Target, a GAF domain-containing protein from Cronobacter (possibly a single domain of it): MKFPGLPENEEERLQSLYMMDLLDTRDDERFERLTRLAKKLFQVPIALISLLDRDRQWLLACQGLNERETSRNVSFCGHAILQKGPFIVNDARQDERFYDNPLVTGEPYIRFYAGYP

Starting antibody Fv: VH: QVQLQQSGAELVKPGASVKLSCKASGYEFDVYGMQWVKQRPGQGLEWIGEIVFFFGRANYNQKFKGKATLTVDTSSSTAYMQLSSLTSEDSAVYYCANRRGDASYWGQGTTLTVSS VL: DVVMTQTPLSLPVSLGDQASISCRSSQSLDEDGAIILLHWYLQKPGQSPKLLIYKVSDRASGVPDRFSGSGSGTDFTLKISRVEAEDLGVYFCSQHFDGSLTFGGGTKLEIK

Folding the sequences together gives this model.
């Protein structure tokens, strides 16, 4: 498993994130509605909106998972924020970054990932 | 450098329970799953299950469901395995292990002896 | 469950010999081009297992190049090109497929 690096603007990103005051919040219908629509529209088992803190991923809204938080280093979204535009993994089992990731080798057995930062 | 330090040898009576510990030192403990492995004298390695530390969620070999319970304590970087309703078949060396890509980290093993 | 069958059970060698250990799975570990999670370990007496080879053929950190792995489907092989005294012990293969981890029965590499 390969850990994501840090984006060039990490401290600015974190400062903006903390000013939003959304970390550790949940069950906000504005966000949960979007994930329900995304799950239905794209016919995927999991849809989420995540916030990447310094060391953790907070799941601000989530359909298809019961957890609200992961480590940043295990997250697919941690890699997605390192680039502009969509981040796509066609098969996590064939990707050197993710093939032994616990989210791939066990529940939820992630295979495909598409994220937009 | 990652190190896994397991609790000391245990001598217990049949029907009892025991809780074995595995303390990790080194970064990245909260990312990798912790594996638990049984090795009886003169026998091979048998996977018990894994616990993914950041979720605290365990995945078990079907053979060990009801026998083993895996937990973690994030604040102390320690994984635990509780074995219940002990019999002589549970006498073995138990390892915790963590694999990181091109590297593997194993505890020193804990010897459990179940004797009347 | 995937059963891993290892041969031979015991492999007596002289130092400097080439050694070859086979591991066979009860079903193909090739699935849709996925990376095969087949690994090889060495366990010396009184010690914990040590990773030698992962992903069929990749050497773990610090493992000498005299160790090599190969295989696909159901058949996998560990080779030691020139056995040294530090290589003696019991070798295990392992696989991680569909959330289940299974070990081979082991092969004892020992001096003639």
């Amino acid at each position: 498993m390969k850990f994501p690096g840090l984006p060039e603007n990490e401290e600015e990103r974190l400062q903006s994130l903390y000013m939003m005051d959304l970390l550790d919040t949940r069950d906000d219908e504005r966000f949960e509605r979007l994930t329900r629509l995304a799950k239905k529209l794209f016919q995927v088992p999991i849809a989420l909106i995540s916030l990447l803190d310094r060391d953790r991923q907070w799941l601000l809204a989530c359909q298809g998972l019961n957890e609200r938080e992961t480590s940043r280093n295990v997250s697919f979204c941690g890699h997605a924020i390192l680039q502009k535009g969509p981040f796509i993994v066609n098969d996590a089992r064939q990707d050197e970054r993710f093939y032994d990731n616990p989210l791939v080798t066990g529940e939820p057995y992630i295979r495909f990932y598409a994220g937009y930062p | 450098q990652v190190q896994l330090q397991q609790s000391g040898a245990e001598l217990v009576k049949p029907g009892a329970s025991v809780k074995l510990s595995c303390k990790a030192s080194g970064y990245e403990f909260d990312v990798y799953g912790m594996q638990w492995v049984k090795q009886r004298p003169g026998q091979g390695l048998e996977w018990i299950g894994e616990i993914v530390f950041f979720f605290g969620r365990a995945n078990y070999n079907q053979k060990f469901k009801g026998k083993a319970t895996l937990t973690v304590d994030t604040s102390s970087s320690t994984a635990y395995m509780q074995l219940s309703s002990l019999t002589s078949e549970d006498s073995a060396v138990y390892y915790c292990a963590n694999r990181r890509g091109d590297a593997s980290y194993w505890g020193q093993g804990t010897t459990l002896t179940v004797s009347s | 469950d995937v059963v891993m069958t290892q041969t031979p059970l015991s492999l007596p060698v002289s130092l400097g010999d080439q050694a070859s250990i086979s591991c066979r799975s009860s079903q193909s570990l090739d699935e849709d081009g996925a990376i095969i999670l087949l690994h090889w370990y060495l366990q010396k007496p009184g010690q914990s297992p040590k990773l030698l080879i992962y992903k069929v053929s990749d050497r773990a950190s610090g493992v000498p190049d005299r160790f090599s792995g190969s295989g696909s489907g159901t058949d996998f092989t560990l080779k030691i090109s020139r056995v040294e005294a530090e290589d003696l012990g019991v070798y295990f293969c392992s696989q991680h497929f569909d959330g289940s981890l299974t070990f081979g029965g082991g092969t004892k590499l020992e001096i003639k």

Binder residues are marked HC (heavy chain) or LC (light chain) and numbered sequentially along each chain; unmarked residues belong to the target. All structures and binding effects described here come from computation, not experiment.

At the outset, HC CDR1 rests on Met1, Phe3, Asn73 and Val74, while HC CDR2 covers Glu67, Thr70, Val74, Pro102 and Leu103. HC CDR3 meets Asp100, and the light chain holds Arg93, Gln94, Glu96 and Tyr99. Each candidate is compared with the parent, the best design up to that point, which is initially the starting Fv.

A first look at HC valine 31 to alanine suggests no change in predicted binding. The CDR1 valine touches Met1, Phe3, Asn73 and Val74, whereas alanine reaches only Phe3 and Asn73. Elsewhere, HC Arg57 gains contact with Glu107. The valine's extra methyl groups appear to contribute little, and the parent stands.

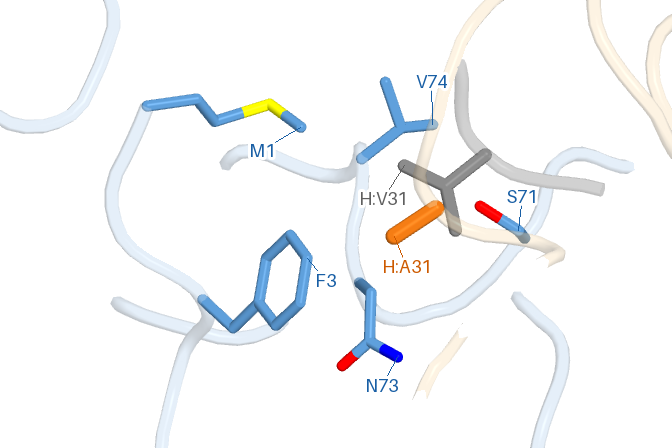
HC valine 31 to alanine near Met1, Phe3, Asn73 and Val74, with the old side chain gray, the new one orange and target residues blue. Only one of the repeated predictions is pictured each time, with dashes for its possible hydrogen bonds; the description keeps to bonds found in a majority of the models.

Carrying HC phenylalanine 54 to tyrosine and HC glycine 101 to aspartate, the binder is predicted to attach about as firmly as before. The tyrosine keeps Thr70 and Val74 but loses Leu103. The aspartate only grazes Asp100, and the backbone hydrogen bond made by the glycine is gone. A gain at one position could be masking a loss at the other; neither substitution is kept.

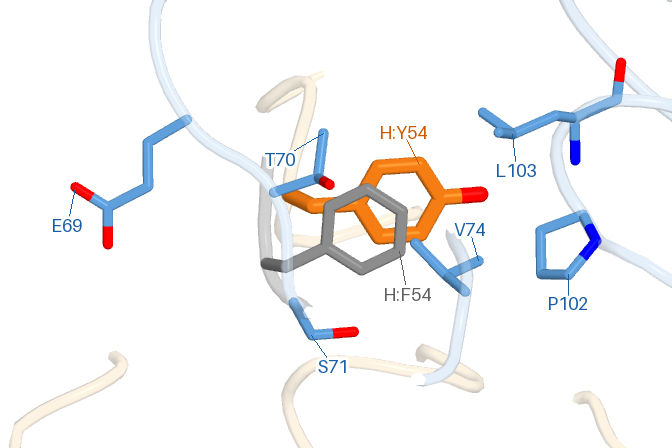
HC phenylalanine 54 to tyrosine, with Thr70, Val74 and Leu103.

HC valine 31 to alanine together with HC phenylalanine 55 to leucine is a probable wash in the model. The alanine now touches only Phe3, and the leucine keeps Glu67 while giving up Thr70 and Leu103. An aromatic ring thus seems dispensable at HC position 55. The parent is unchanged.

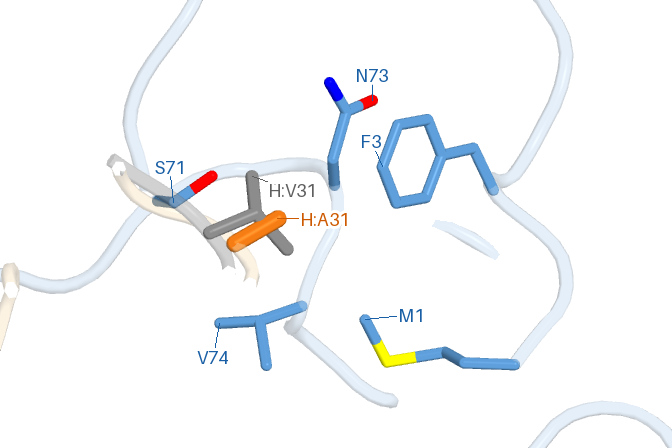
HC valine 31 to alanine, beside Met1, Phe3, Asn73 and Val74.

HC tyrosine 32 to arginine with LC leucine 37 to valine seems to hurt predicted binding. In the parent, the tyrosine lies against Met1 and Phe3, and the leucine against Tyr99. The candidate cannot be placed reliably on the target, so its contacts are unknown. A charge beside nonpolar residues or a shorter reach toward Tyr99 could be responsible, and both substitutions are dropped.

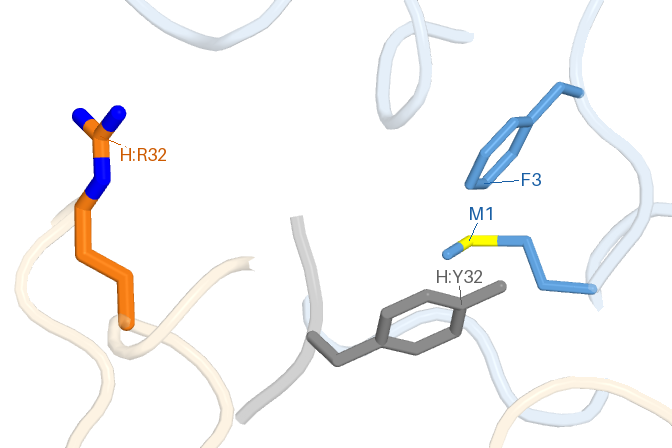
HC tyrosine 32 to arginine, laid onto the parent's pose near Met1 and Phe3.

With LC aspartate 32 to proline and LC isoleucine 35 to glutamine, the binder is expected to attach far less firmly. The aspartate forms a salt bridge with Arg93 and a backbone hydrogen bond to Gln94. The isoleucine pairs backbone to backbone with Arg93 and leans on Gln94 and Tyr99. No trustworthy pose emerges for the candidate, which is discarded. Proline removes a charge and constrains the backbone, while glutamine replaces a nonpolar surface; either might unsettle this loop.

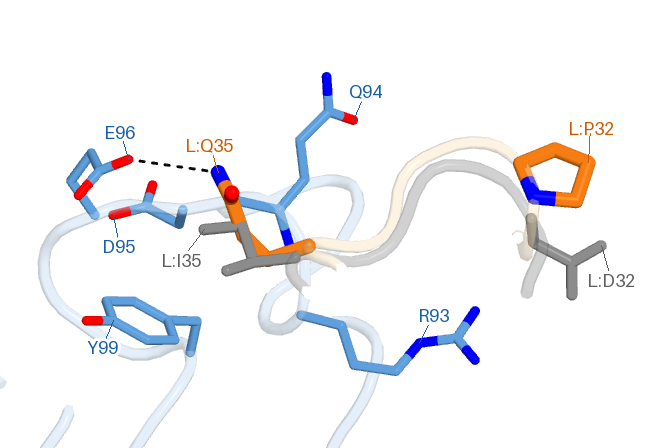
LC isoleucine 35 to glutamine and LC aspartate 32 to proline, with Arg93, Gln94 and Tyr99.

For HC phenylalanine 54 to tyrosine plus HC phenylalanine 55 to methionine, the computed verdict is a probable improvement. The tyrosine leaves Val74 and Leu103 for a more polar patch of Asp55, Arg56, Glu69, Thr70 and Ser71, where a hydroxyl-bearing ring is plausibly at home. Methionine preserves the contacts with Glu67, Thr70 and Leu103. HC Tyr32 also gains Pro102, HC Arg100 gains Phe3 and LC Ile35 gains Glu96, while HC Val31 loses Met1 and Val74.

The tyrosine did not settle here when paired with HC Asp101, so a flexible neighbor may help it, but the credit belongs to the pair. This candidate becomes the parent.

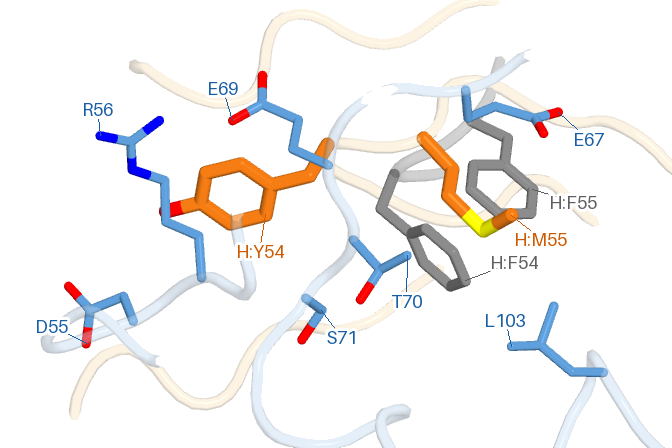
HC phenylalanine 54 to tyrosine and HC phenylalanine 55 to methionine, among Asp55, Arg56, Glu67, Glu69, Thr70, Ser71 and Leu103.

LC alanine 34 to serine with LC histidine 96 to phenylalanine appears to hurt predicted binding severely. Both positions keep their partners, Arg93 and Thr105 respectively. Across the interface, HC Tyr54 loses Arg56, HC Tyr32 trades Pro102 for a hydrogen bond to the Met1 backbone, and HC Val31 picks up Met1 and Asn73. These shifts do not readily explain so large a decline. The parent is retained.

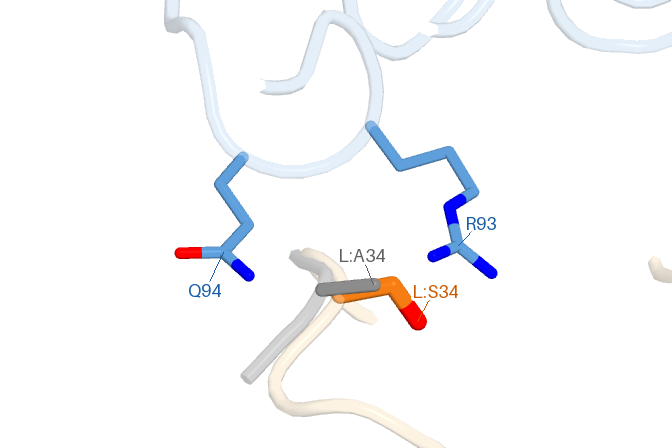
LC alanine 34 to serine, next to Arg93 and Gln94.

Bearing HC arginine 100 to tryptophan and LC alanine 34 to leucine, the binder is predicted to hold less firmly. Tryptophan touches Phe3 as the arginine does, and leucine extends from Arg93 to Gln94. However, LC Glu31 loses its salt bridge with Arg93 and LC Asp32 its hydrogen bond to Gln94. The leucine may crowd its loop, although the tryptophan cannot be excluded as the cause. Neither is carried forward.

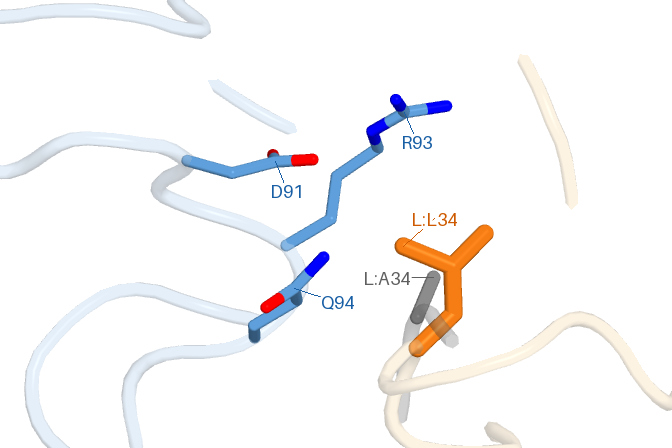
LC alanine 34 to leucine, with Asp91, Arg93 and Gln94.

HC aspartate 30 to lysine combined with HC arginine 57 to glutamate is modelled as a probable impairment. The aspartate touches Phe3 and hydrogen-bonds to Asn73; the arginine forms a salt bridge with Glu67 and a hydrogen bond to the Glu107 backbone. Neither replacement finds a lasting partner, and the pose shifts. HC Glu28 gains hydrogen bonds to Ser71 and Asn73, but contacts from HC Tyr32, HC Tyr54 and HC Met55 are lost. An acid is likely a poor match for the two target glutamates, though the reversals are not tested separately. The parent stays.

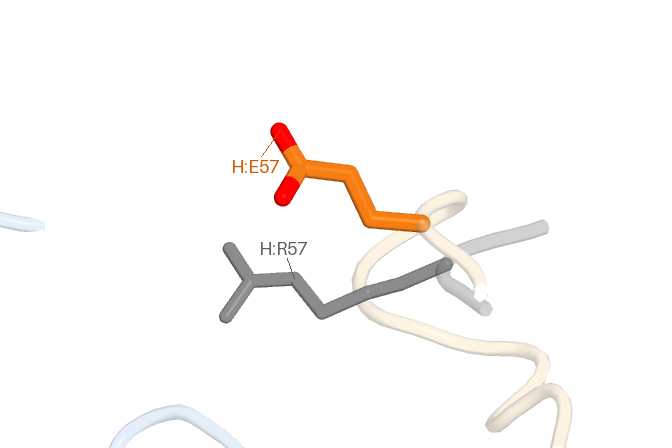
HC arginine 57 to glutamate, with the parent laid onto the new pose and no target residue near enough to draw.

HC tyrosine 32 to valine seems to help predicted binding. The valine keeps the tyrosine's contacts with Met1, Phe3, Val74 and Pro102, and adds Asn73. A compact, branched side chain may fit this largely nonpolar patch more comfortably than a long ring. The gain belongs to this substitution alone, and the candidate becomes the parent.

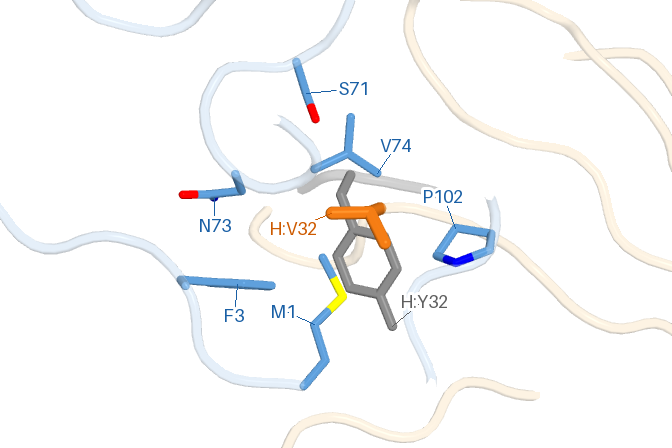
HC tyrosine 32 to valine, surrounded by Met1, Phe3, Asn73, Val74 and Pro102.

Carrying LC glycine 99 to aspartate, the binder should attach with similar firmness, by computation. The CDR3 glycine just brushes Thr105 and Tyr109, and the aspartate brushes only Tyr109. LC His96 gains a hydrogen bond to the Thr105 backbone, without evident benefit. The position looks peripheral, and glycine is kept.

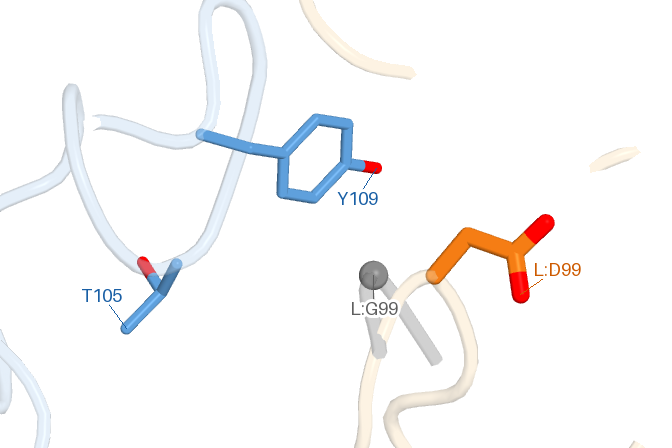
LC glycine 99 to aspartate, near Thr105 and Tyr109.

LC alanine 34 to glutamine is a likely wash for predicted binding. Glutamine rests on Arg93 as alanine does. LC Asp32 loses its hydrogen bond to Gln94, while HC Phe29 gains a backbone hydrogen bond to Asn73. The position evidently accepts a longer polar side chain, so size alone is unlikely to explain the earlier result with leucine. The parent remains.

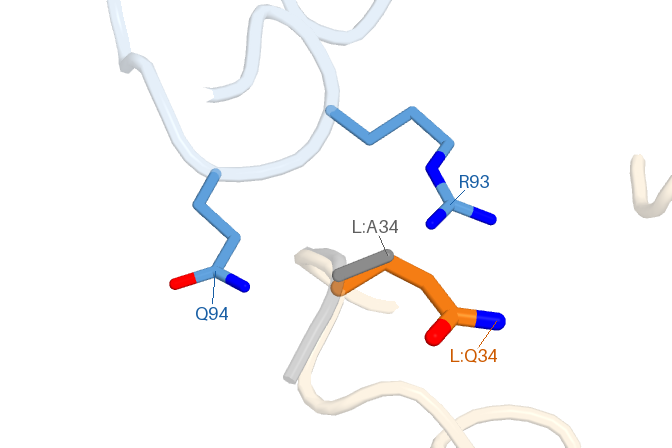
LC alanine 34 to glutamine, beside Arg93 and Gln94.

HC tyrosine 54 to glutamate with LC isoleucine 35 to leucine looks harmful to predicted binding. The leucine reproduces the isoleucine's backbone pairing with Arg93 and its contacts with Gln94, Glu96 and Tyr99. The glutamate keeps Thr70 and Ser71, but loses Arg56 and brings a negative charge close to Glu69. That repulsion and the missing ring are the likelier causes. A new hydrogen bond from HC Asn59 to the Glu107 backbone does not compensate, and the pair is set aside.

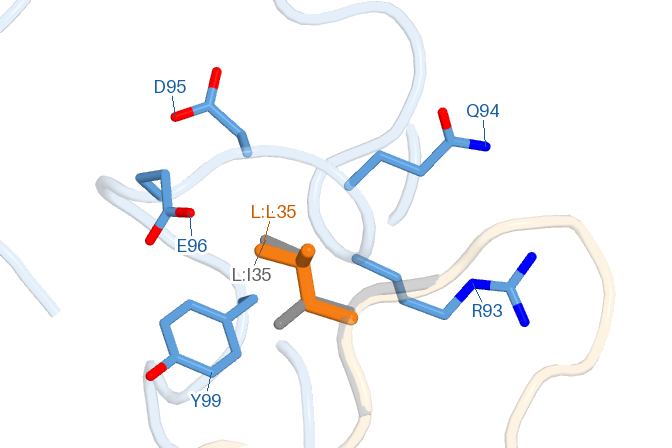
LC isoleucine 35 to leucine, with Arg93, Gln94, Glu96 and Tyr99.

With HC tyrosine 54 to alanine, the binder is expected to attach much less firmly. Alanine still touches Thr70 and Ser71 but cannot reach Arg56 or Glu69, and LC Ile35 loses Glu96. Since no charge is introduced, the result suggests that the ring's broad contact matters in its own right. Tyrosine is retained.

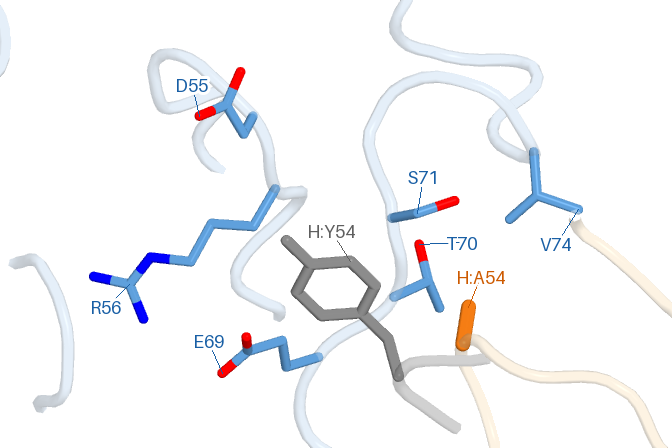
HC tyrosine 54 to alanine, with Arg56, Glu69, Thr70 and Ser71.

LC aspartate 32 to glutamate comes out of the calculation as a probable wash. Both acids form the salt bridge with Arg93 and the backbone hydrogen bond to Gln94. The long, flexible target arginine can presumably accommodate either length. Aspartate stays in the parent.

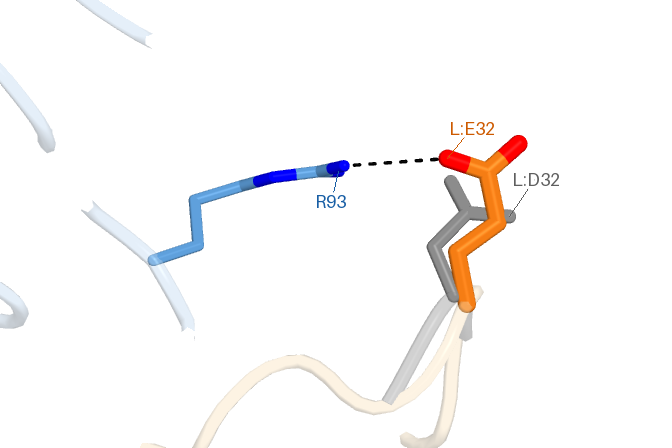
LC aspartate 32 to glutamate, facing Arg93.

HC arginine 99 to tryptophan seems neutral for predicted binding. The arginine's salt bridge with Asp100 disappears, and tryptophan makes no consistent contact in its place. This ion pair may be worth little, as is common when water competes for both charges. The substitution is not adopted.

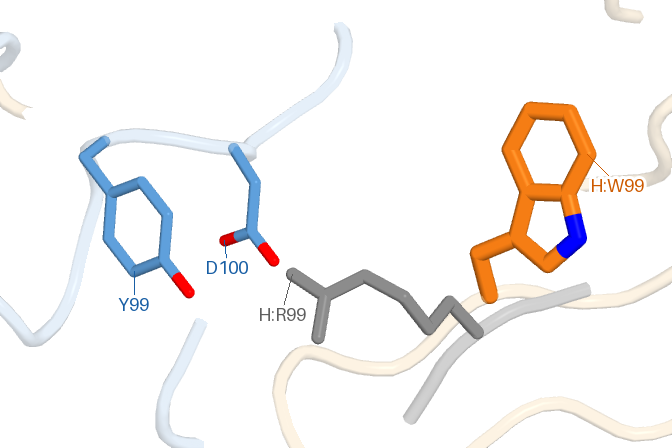
HC arginine 99 to tryptophan, near Tyr99 and Asp100.

Carrying HC tyrosine 27 to histidine and HC phenylalanine 29 to asparagine, the binder is predicted to attach more firmly. Neither original residue contacts the target persistently, nor does the histidine. The asparagine makes a backbone hydrogen bond to Asn73, and HC Arg100 gains Met1. Phenylalanine formed such a bond in an earlier, neutral candidate, so the bond alone may not explain the gain. A change in how CDR1 sits is possible. Both substitutions are kept, with their shares unresolved.

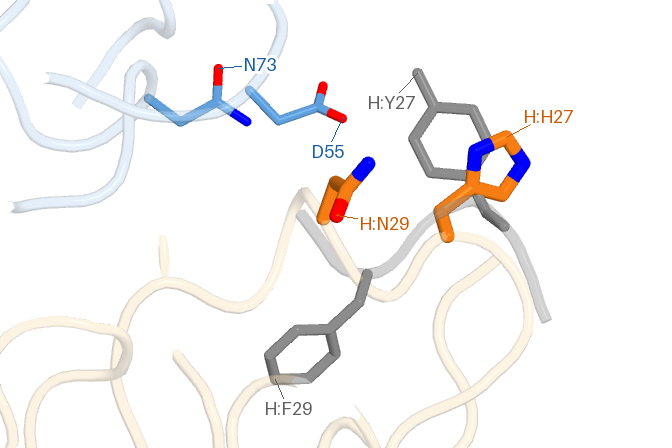
HC phenylalanine 29 to asparagine and HC tyrosine 27 to histidine, with Asp55 and Asn73.

This last candidate is the best overall, with a confidently modelled interface and far better predicted binding than the starting Fv. It differs by HC His27, HC Asn29, HC Val32, HC Tyr54 and HC Met55.

Final Fv: VH: QVQLQQSGAELVKPGASVKLSCKASGHENDVVGMQWVKQRPGQGLEWIGEIVFYMGRANYNQKFKGKATLTVDTSSSTAYMQLSSLTSEDSAVYYCANRRGDASYWGQGTTLTVSS VL: DVVMTQTPLSLPVSLGDQASISCRSSQSLDEDGAIILLHWYLQKPGQSPKLLIYKVSDRASGVPDRFSGSGSGTDFTLKISRVEAEDLGVYFCSQHFDGSLTFGGGTKLEIK

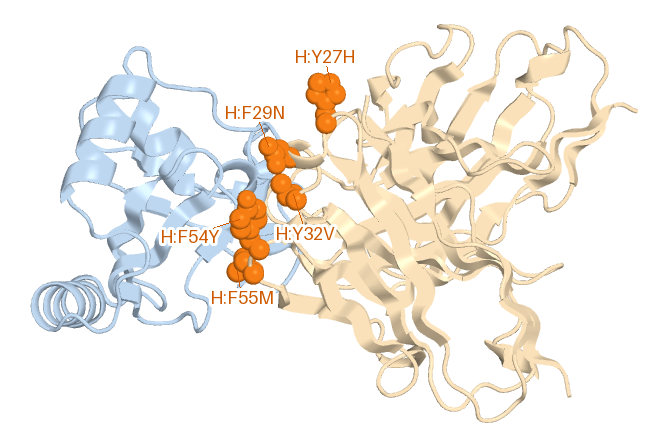
The final complex, with the target pale blue, the binder pale orange and side chains that differ from the start as orange spheres.

The predictions favor a large, uncharged ring at HC position 54, with tyrosine spanning Arg56, Glu69, Thr70 and Ser71, and methionine beside it on Glu67, Thr70 and Leu103. They favor a compact nonpolar residue at HC position 32, against Phe3, Val74 and Pro102, and the HC His27 and HC Asn29 pair near Asn73. The best design also keeps HC Arg57 opposite Glu67, acids at LC positions 31 and 32 opposite Arg93, LC Lys55 opposite Glu96, and aliphatic side chains at LC positions 35 and 37 on Tyr99. HC positions 31 and 99 and LC position 99 appear tolerant.

The clearest thing to avoid is truncating HC Tyr54. Evidence from paired substitutions also argues against an acid beside Glu69, charge reversals at HC positions 30 and 57, arginine at HC position 32, loss of LC His96, and changes that disturb the LC CDR1 hold on Arg93 and Tyr99.